Binder design for a Toprim domain-containing protein from Nitrososphaerota

Target sequence: MKEIVRYLNESCDEGAVILVEGVSDRKALLERGVKGKIITLHEFLRNFKTDIKGLKLITLLDLDREGENILRRIEEKYSTLLRLDNSARMRLRMTQRYKRGLRTIHQIFMPP

Starting minibinder: NNYTEEQLKRIEKREKAAKRIRGKYSKKIEKKEGDEETQNKIFDLLEEYYVTLDDEVMSPEEYEEKLKKIVQ

Co-folded model of the target and the binder:
């Protein structure tokens, strides 16, 4: 977990933005020590009219079936405009909380 | 990005409702994988639901009703 948080902070220092599904997910990331810019799906869908060509978007959508479906739609719609990075999301599958069956970002990142 | 506390509470409630509703229809949505027209309608509906902070524009119940029709 500390290594994933470090990756997120380093990426955001370089200009990346983190996408989560909801406000609870953003709160958990902030409480876990993520310091970069975090936007929710709601904010992304409302405000996606600015020039963001080439922006690195770190996708931290929930690891359940609904989050996977949303991710595929975002990839299909935005993969030629944005630099999508799913690597942190894929690494979460190796965490103890994921192995225990937790699937939402706020559950996985909630402080101990 | 300048949401009031009351707006944030409304956003969170609406997010939780959409998550629950999408979960309820998750198998039907999955069965439409590969049907790009239907998948675009599903995503556009989610966008329409999220553009407003107000149940009077589209309530969770209206969102569910429209989603159900799309994925029949």
């Amino acid at each position: 977990m500390k290594e994933i948080v470090r990756y997120l902070n380093e990426s955001c220092d370089e200009g990346a933005v983190i996408l989560v599904e909801g406000v609870s997910d953003r709160k958990a990331l902030l409480e876990r020590g993520v310091k970069g810019k975090i936007i929710t799906l709601h904010e992304f869908l409302r405000n996606f009219k600015t020039d963001i060509k080439g922006l690195k978007l770190i996708t931290l959508l929930d690891l359940d079936r609904e989050g996977e479906n949303i991710l595929r739609r975002i990839e299909e719609k935005y993969s030629t405009l944005l630099r999508l990075d799913n690597s942190a999301r894929m690494r979460l599958r190796m965490t103890q909380r994921y192995k225990r069956g937790l699937r939402t970002i706020h559950q996985i990142f909630m402080p101990p | 990005n300048n949401y009031t506390e009351e707006q944030l509470k409304r956003i969170e409630k609406r997010e939780k409702a959409a998550k629950r509703i999408r979960g309820k229809y998750s198998k039907k949505i999955e069965k439409k994988e590969g049907d790009e027209e239907t998948q675009n309608k599903i995503f556009d509906l989610l966008e329409e639901y999220y553009v407003t902070l107000d149940d009077e524009v589209m309530s969770p119940e209206e969102y569910e009703e429209k989603l159900k029709k799309i994925v029949q």

All structures and changes in binding described here are computed, not measured.

Glu15Ser + Ile29Asp + Glu30Tyr: keep or toss, binding-wise?

Result: Toss; predicted binding worsens. Ser15 hydrogen-bonds to target His42, but gives up the glutamate's contact with target Gly22 and hydrogen bond to the Val23 backbone. Tyr30 loses the salt bridge to target Arg65, and Asp29 finds no lasting partner. The lost polar contacts probably outweigh the new one.

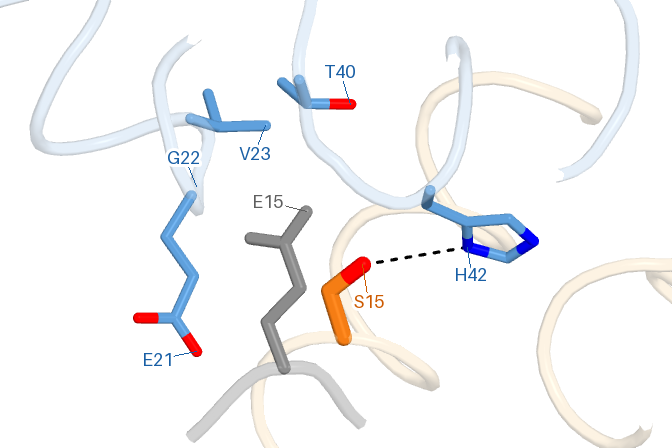
Glu15Ser, old side chain gray and new one orange, with target Gly22, Val23 and His42 in blue. In every panel, a dashed line is a polar contact in that particular model; the text follows the consensus of the predictions, so the two can differ.

What consequence does Glu12Leu + Leu46Tyr have for binding to the target?

Result: Binding is predicted to weaken. Leu12 trades a hydrogen bond to target Ser24 for contact with Val23. Tyr46 reaches target Leu41, Leu45 and Ile70, but binder Phe43 and Tyr50 lose touch with target Ile74 and His42, respectively. The added ring may unsettle its neighbors.

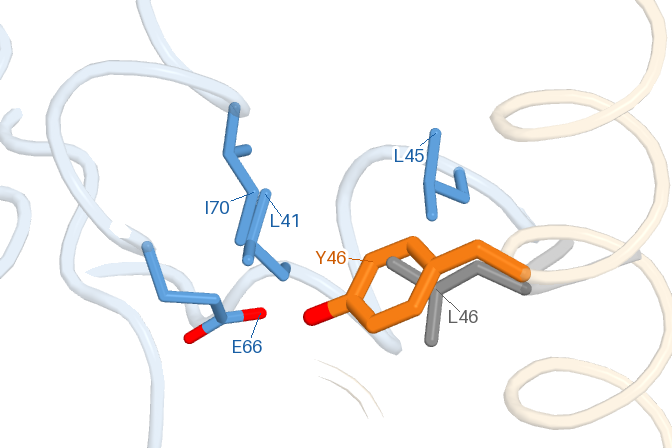
Leu46Tyr with target Leu41, Leu45 and Ile70.

Does the Ile11Pro + Val51Tyr mutant outperform the working design, still the starting sequence?

Result: No, it is predicted to do far worse, and cannot be placed reliably on the target. Ile11 rests against target His42, and the Val51 backbone hydrogen-bonds to target Arg46. Proline could disrupt the first helix, or tyrosine could crowd the end of the second.

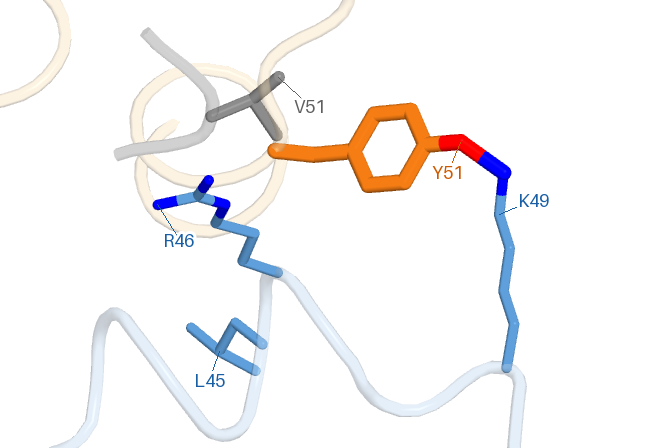
Val51Tyr with target Leu45, Arg46 and Lys49.

Predict the consequence of Glu36Tyr + Gln39Trp + Tyr50Ser for target engagement.

Result: Probably weaker engagement. Tyr36 and Trp39 lie against the target but forfeit a salt bridge to its Arg73 and a hydrogen bond to its Asn69. Ser50 loses the tyrosine's contact with target Leu41 and backbone hydrogen bond to His42. The binder shifts, and its Lys19 parts from target Glu21, Asp62 and Asp64, plausibly a costly separation.

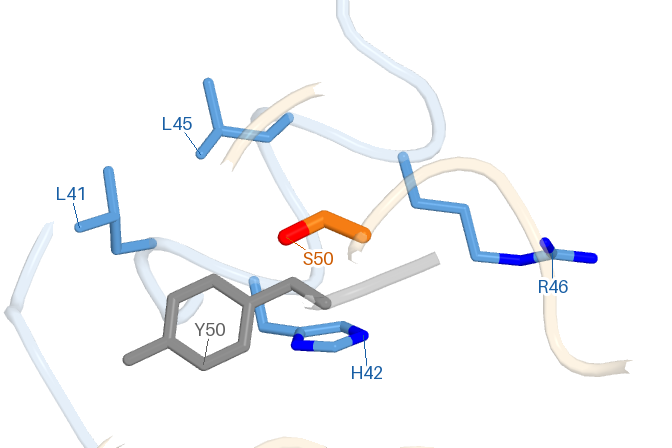
Tyr50Ser with target Leu41, His42 and Leu45.

If Tyr3Arg + Phe43Leu + Glu47Ser were adopted, would it be worth keeping?

Result: No, modelled binding declines. Arg3 abandons target His42 and Glu43, while Ser47 only grazes target Leu45. In the second helix, Phe43 spans target Leu45, Arg73, Ile74 and Lys77; leucine misses Ile74 and Lys77, suggesting that this patch suits a larger side chain.

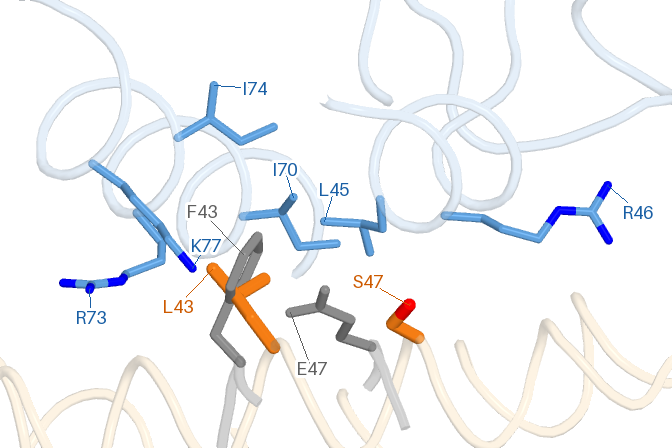
Phe43Leu + Glu47Ser with target Leu45, Arg73, Ile74 and Lys77.

Leu8Glu + Glu33Tyr + Gln39Phe: keep or toss?

Result: Toss; computed binding worsens. Glu8 gains a salt bridge to target Arg26, but loop residue 33 exchanges its bridge to target Arg72 for a hydrogen bond to Asn69. Phe39 touches that asparagine without the glutamine's hydrogen bond and leaves target Arg73. Aromatic rings may suit this charged surface poorly.

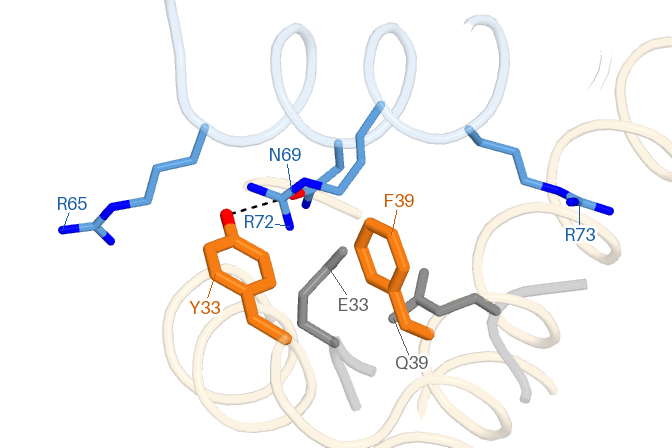
Glu33Tyr + Gln39Phe with target Asn69, Arg72 and Arg73.

What does Glu12Asp + Arg22Thr + Glu36Gln do to binding?

Result: Binding is expected to weaken. Asp12 preserves the hydrogen bond to target Ser24, and Thr22 settles against target Glu66. Gln36 replaces repulsion from target Glu76 with a hydrogen bond, but sacrifices the Arg73 salt bridge. Binder Ile11 also leaves target His42. These mixed changes reveal no clear cause.

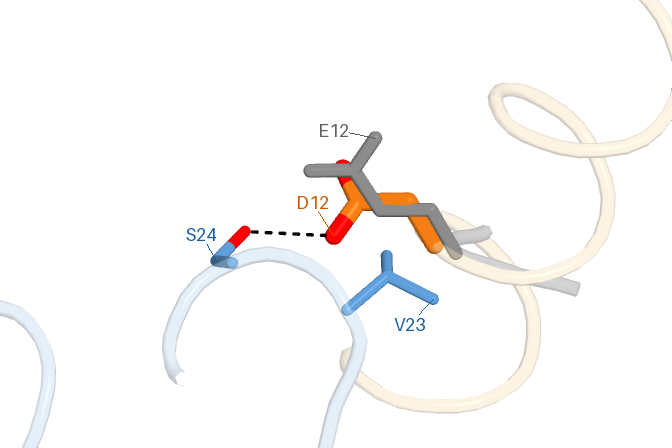
Glu12Asp with target Val23 and Ser24.

Does the Glu15Met + Glu30Gly + Glu47Gln mutant outperform the working design?

Result: No, it is predicted to underperform. Met15 touches target Gly22 and His42 but loses the hydrogen bond to the Val23 backbone. Gly30 forfeits the salt bridge to target Arg65 and may loosen the first helix. Gln47 adds a hydrogen bond to the backbone of target Leu45, apparently too little compensation.

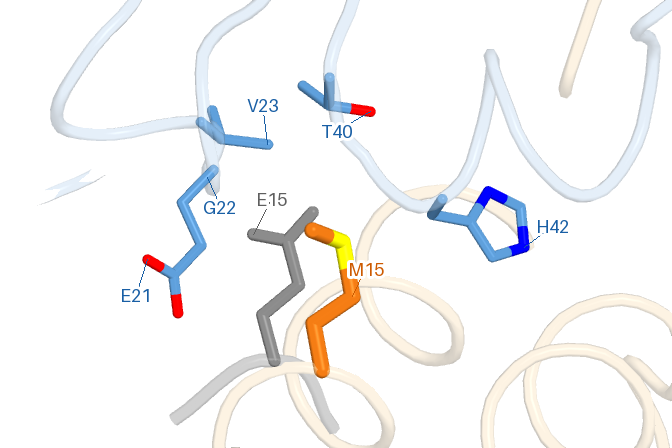
Glu15Met with target Gly22, Val23 and His42.

Predict how Asn1Thr + Ile11His + Ile29Gly affects target engagement.

Result: Probably weaker engagement. His11 still meets target His42, and positions 1 and 29 had little contact to lose. However, binder Lys19 loses its bridges to target Glu21 and Asp64 while gaining Asp25, and binder Glu30 loses its bridge to target Arg65. The harm may be indirect.

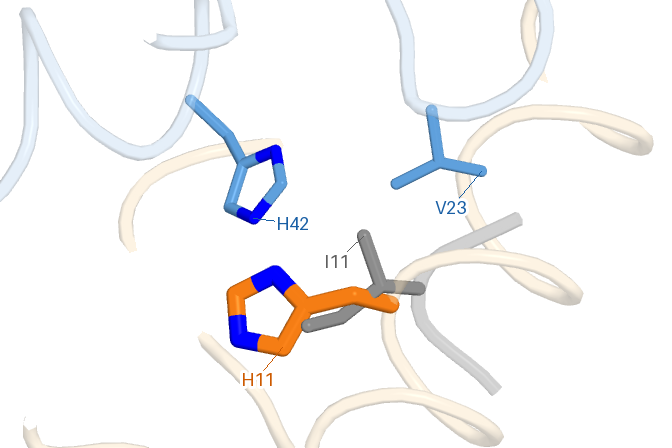
Ile11His with target Val23 and His42.

If Asn40Asp + Glu47Thr were adopted, would it be worth keeping?

Result: Yes, predicted binding improves, and this mutant becomes the working design. Asn40, in the second helix, had no stable partner; aspartate forms salt bridges with target Arg73 and Lys77. Thr47 maintains contact with target Leu45. The new charge pairing is a plausible explanation, though neither replacement is tested alone.

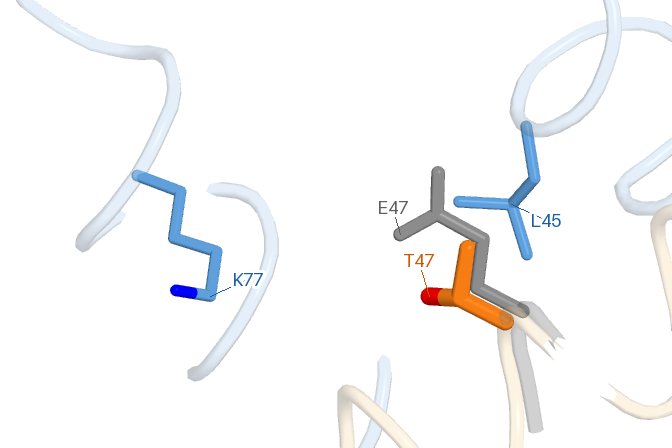
Glu47Thr with target Leu45 and Lys77.

Glu15Thr + Lys19Arg: keep or toss, binding-wise?

Result: Toss; modelled binding worsens. Thr15 touches target Glu21 but loses the hydrogen bond to the Val23 backbone. Lys19 bridges target Glu21, Asp62 and Asp64, whereas arginine pairs with Asp25 and Asp62. Lysine's compact charged tip may fit this acidic cluster better.

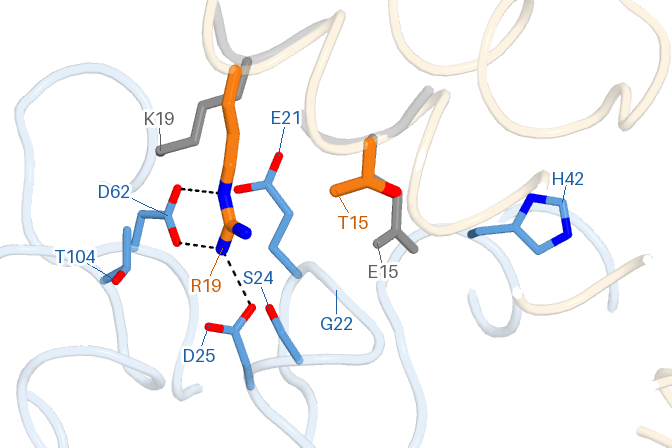
Glu15Thr + Lys19Arg with target Glu21, Asp25 and Asp62.

What consequence does Lys19Gly + Ser26Asp have for binding?

Result: Predicted binding becomes much weaker. Asp26, where serine only brushed target Glu66, gains a salt bridge to Arg65. Gly19, however, leaves target Glu21, Asp62 and Asp64 without their positive partner and may destabilize the first helix, making it the likelier cause.

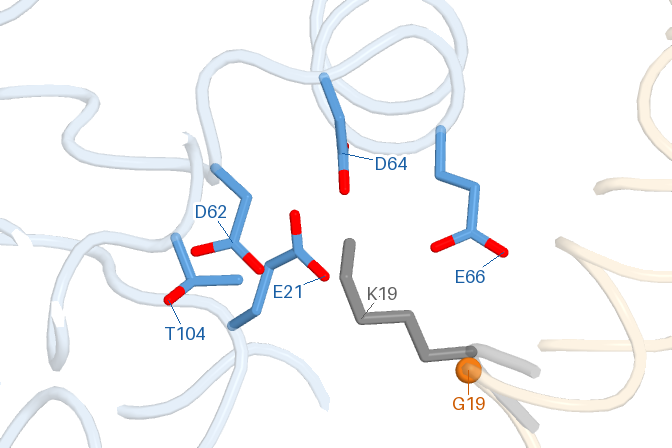
Lys19Gly with target Glu21, Asp62 and Asp64.

Does the Ile29Tyr + Glu30Trp mutant outperform the working design?

Result: No, it underperforms in the prediction. Tyr29 remains marginal to the interface, like the isoleucine. Trp30 lies against target Arg65 and Asn69 but cannot reproduce the salt bridge. As with tyrosine and glycine here, losing the charge accompanies a decline.

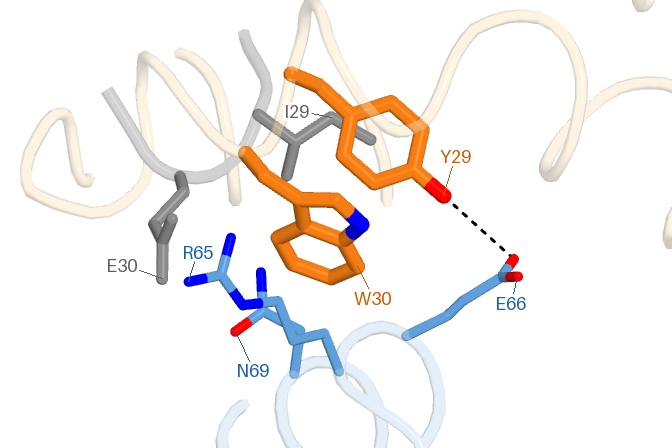
Ile29Tyr + Glu30Trp with target Arg65, Glu66 and Asn69.

Predict the consequence of Lys19Ala + Arg22Glu + Val51Phe for target engagement.

Result: Probably far weaker engagement, with no dependable model of the complex. Ala19 removes the charge facing the target's acidic cluster. Glu22 puts an acid where arginine touched target Glu66 and Ile70, and Phe51 adds bulk where valine met target Leu45 and Arg46. Any of these could contribute.

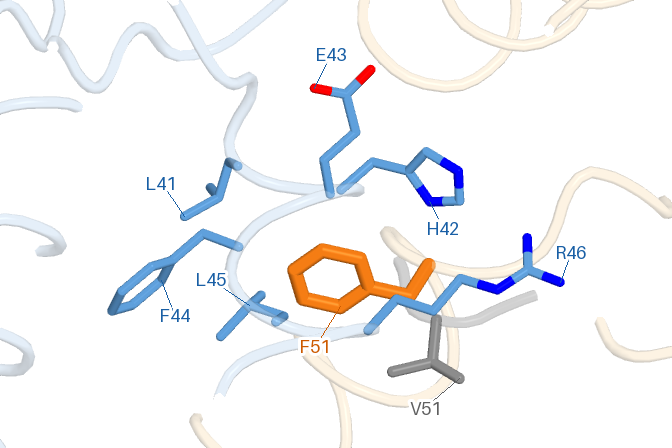
Val51Phe laid onto the earlier design's pose, with target Leu45 and Arg46.

If Leu46Gln + Val51Ala were adopted, would it be worth keeping?

Result: No, computed binding declines sharply. Leu46 rests against target Ile70, which polar glutamine hardly reaches. Ala51 loses the valine's hold on target Leu45 and only skims Arg46. Thinning the hydrophobic contact at both places in the second helix may explain the drop.

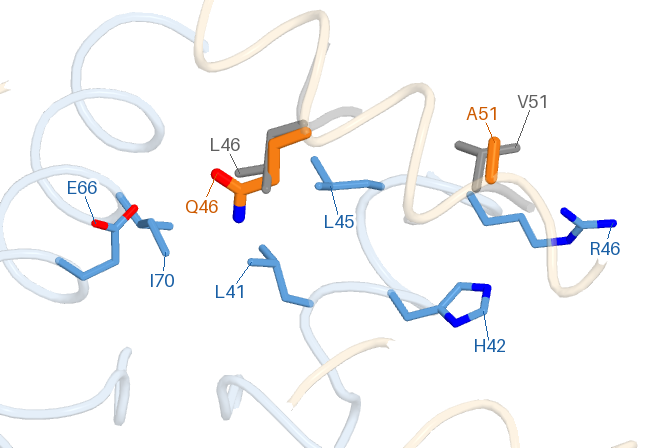
Leu46Gln + Val51Ala with target Leu45, Arg46 and Ile70.

Ile11Ser + Leu53Glu: keep or toss?

Result: Toss; predicted binding worsens greatly. Glu53, in the loop after the second helix, exchanges leucine's contact with target His42 for a salt bridge to Arg46. Position 11 touches the target only lightly before and after. Binder Lys19 loses its bridges to target Glu21 and Asp64, which may matter more than the local changes.

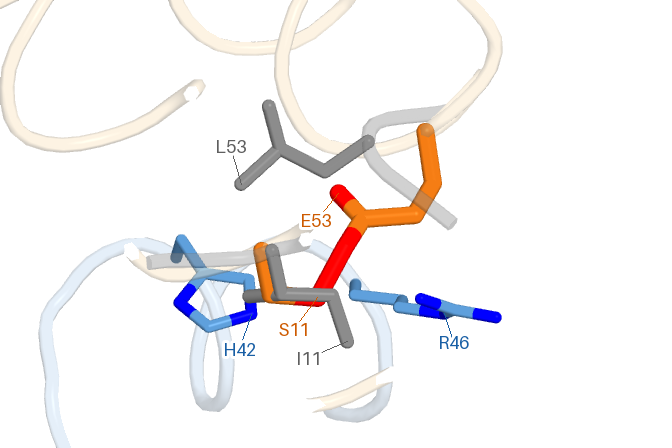
Ile11Ser + Leu53Glu with target His42 and Arg46, the old binder laid onto the new pose.

What does Val51Lys + Leu53Asp + Met58Phe do to binding?

Result: Binding is predicted to strengthen, and this becomes the working design. Asp53 leaves target His42 to bridge with Arg46, which also gains a hydrogen bond involving the backbone of binder Tyr50. Lys51 makes little contact, so valine's packing is dispensable here; position 58 stays off the interface. The Arg46 contacts may help, although Glu53 made a similar bridge in a losing mutant.

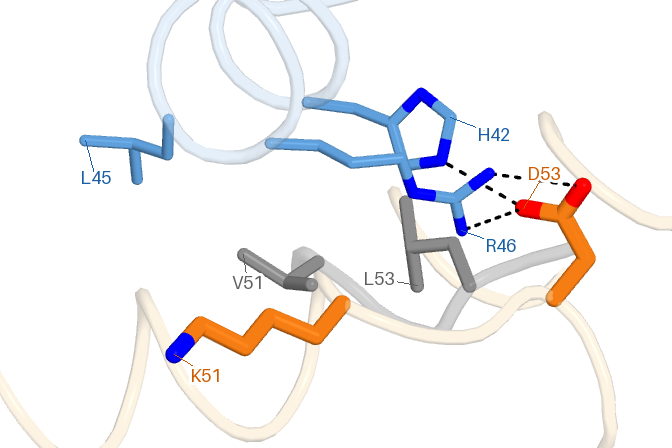
Val51Lys + Leu53Asp with target His42, Leu45 and Arg46.

Does the Gln7Glu + Glu36Ser mutant outperform the working design?

Result: Yes, it is predicted to bind better and becomes the working design. Neither new residue holds the target. Ser36 gives up the bridge to target Arg73 and the repulsion from Glu76, but binder Glu33 picks up both, and binder Glu15 gains a hydrogen bond to target His42. This rearrangement may help; charge removal alone is a doubtful explanation, since the Tyr36 and Gln36 mutants fared worse.

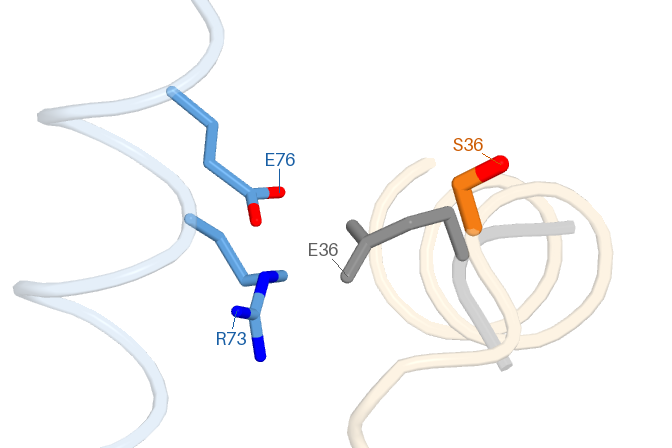
Glu36Ser with target Arg73 and Glu76.

Predict how Asp54Asn + Glu61Lys affects target engagement.

Result: Probably weaker engagement. Neither position, in the loop and third helix respectively, has a lasting target contact before or after. Binder Glu15 loses its hydrogen bond to target His42, and binder Glu30 lies less closely against target Arg65. Local contacts do not explain these distant effects.

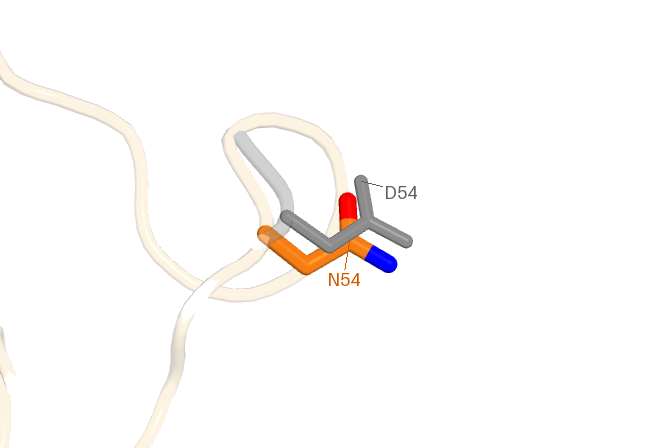
Asp54Asn, with no target residue close enough to be drawn.

The best design carries Gln7Glu + Glu36Ser + Asn40Asp + Glu47Thr + Val51Lys + Leu53Asp + Met58Phe. It is predicted to bind far better than the starting design, and its interface is modelled with confidence.

Final minibinder: NNYTEEELKRIEKREKAAKRIRGKYSKKIEKKEGDSETQDKIFDLLTEYYKTDDDEVFSPEEYEEKLKKIVQ

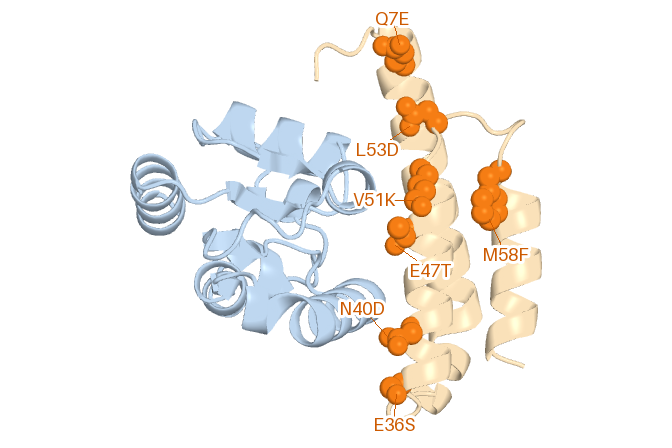
The whole final complex, target pale blue and binder pale orange, with side chains that differ from the start as orange spheres.

The predictions favor a binder that matches this target's charges around a patch of aromatic contact. On the first helix, they favor lysine at 19 for target Glu21, Asp62 and Asp64, glutamate at 15 for the target's Val23 backbone and His42, and glutamate at 30 for its Arg65. On the second, they favor Phe43 against target Leu45, Arg73, Ile74 and Lys77, Tyr50 against target Leu41 and His42, and leucine retained at 46. Acids at binder positions 33, 40 and 53 meet target Arg72 and Arg73, Lys77, and Arg46, respectively.

Because replacements came in groups, each preference is an inference. The predictions disfavor disturbing binder Lys19, replacing Ile11 with proline, histidine or serine, putting an aromatic ring or alanine at 51, and trading the polar contacts at 30, 33 and 39 for aromatic bulk.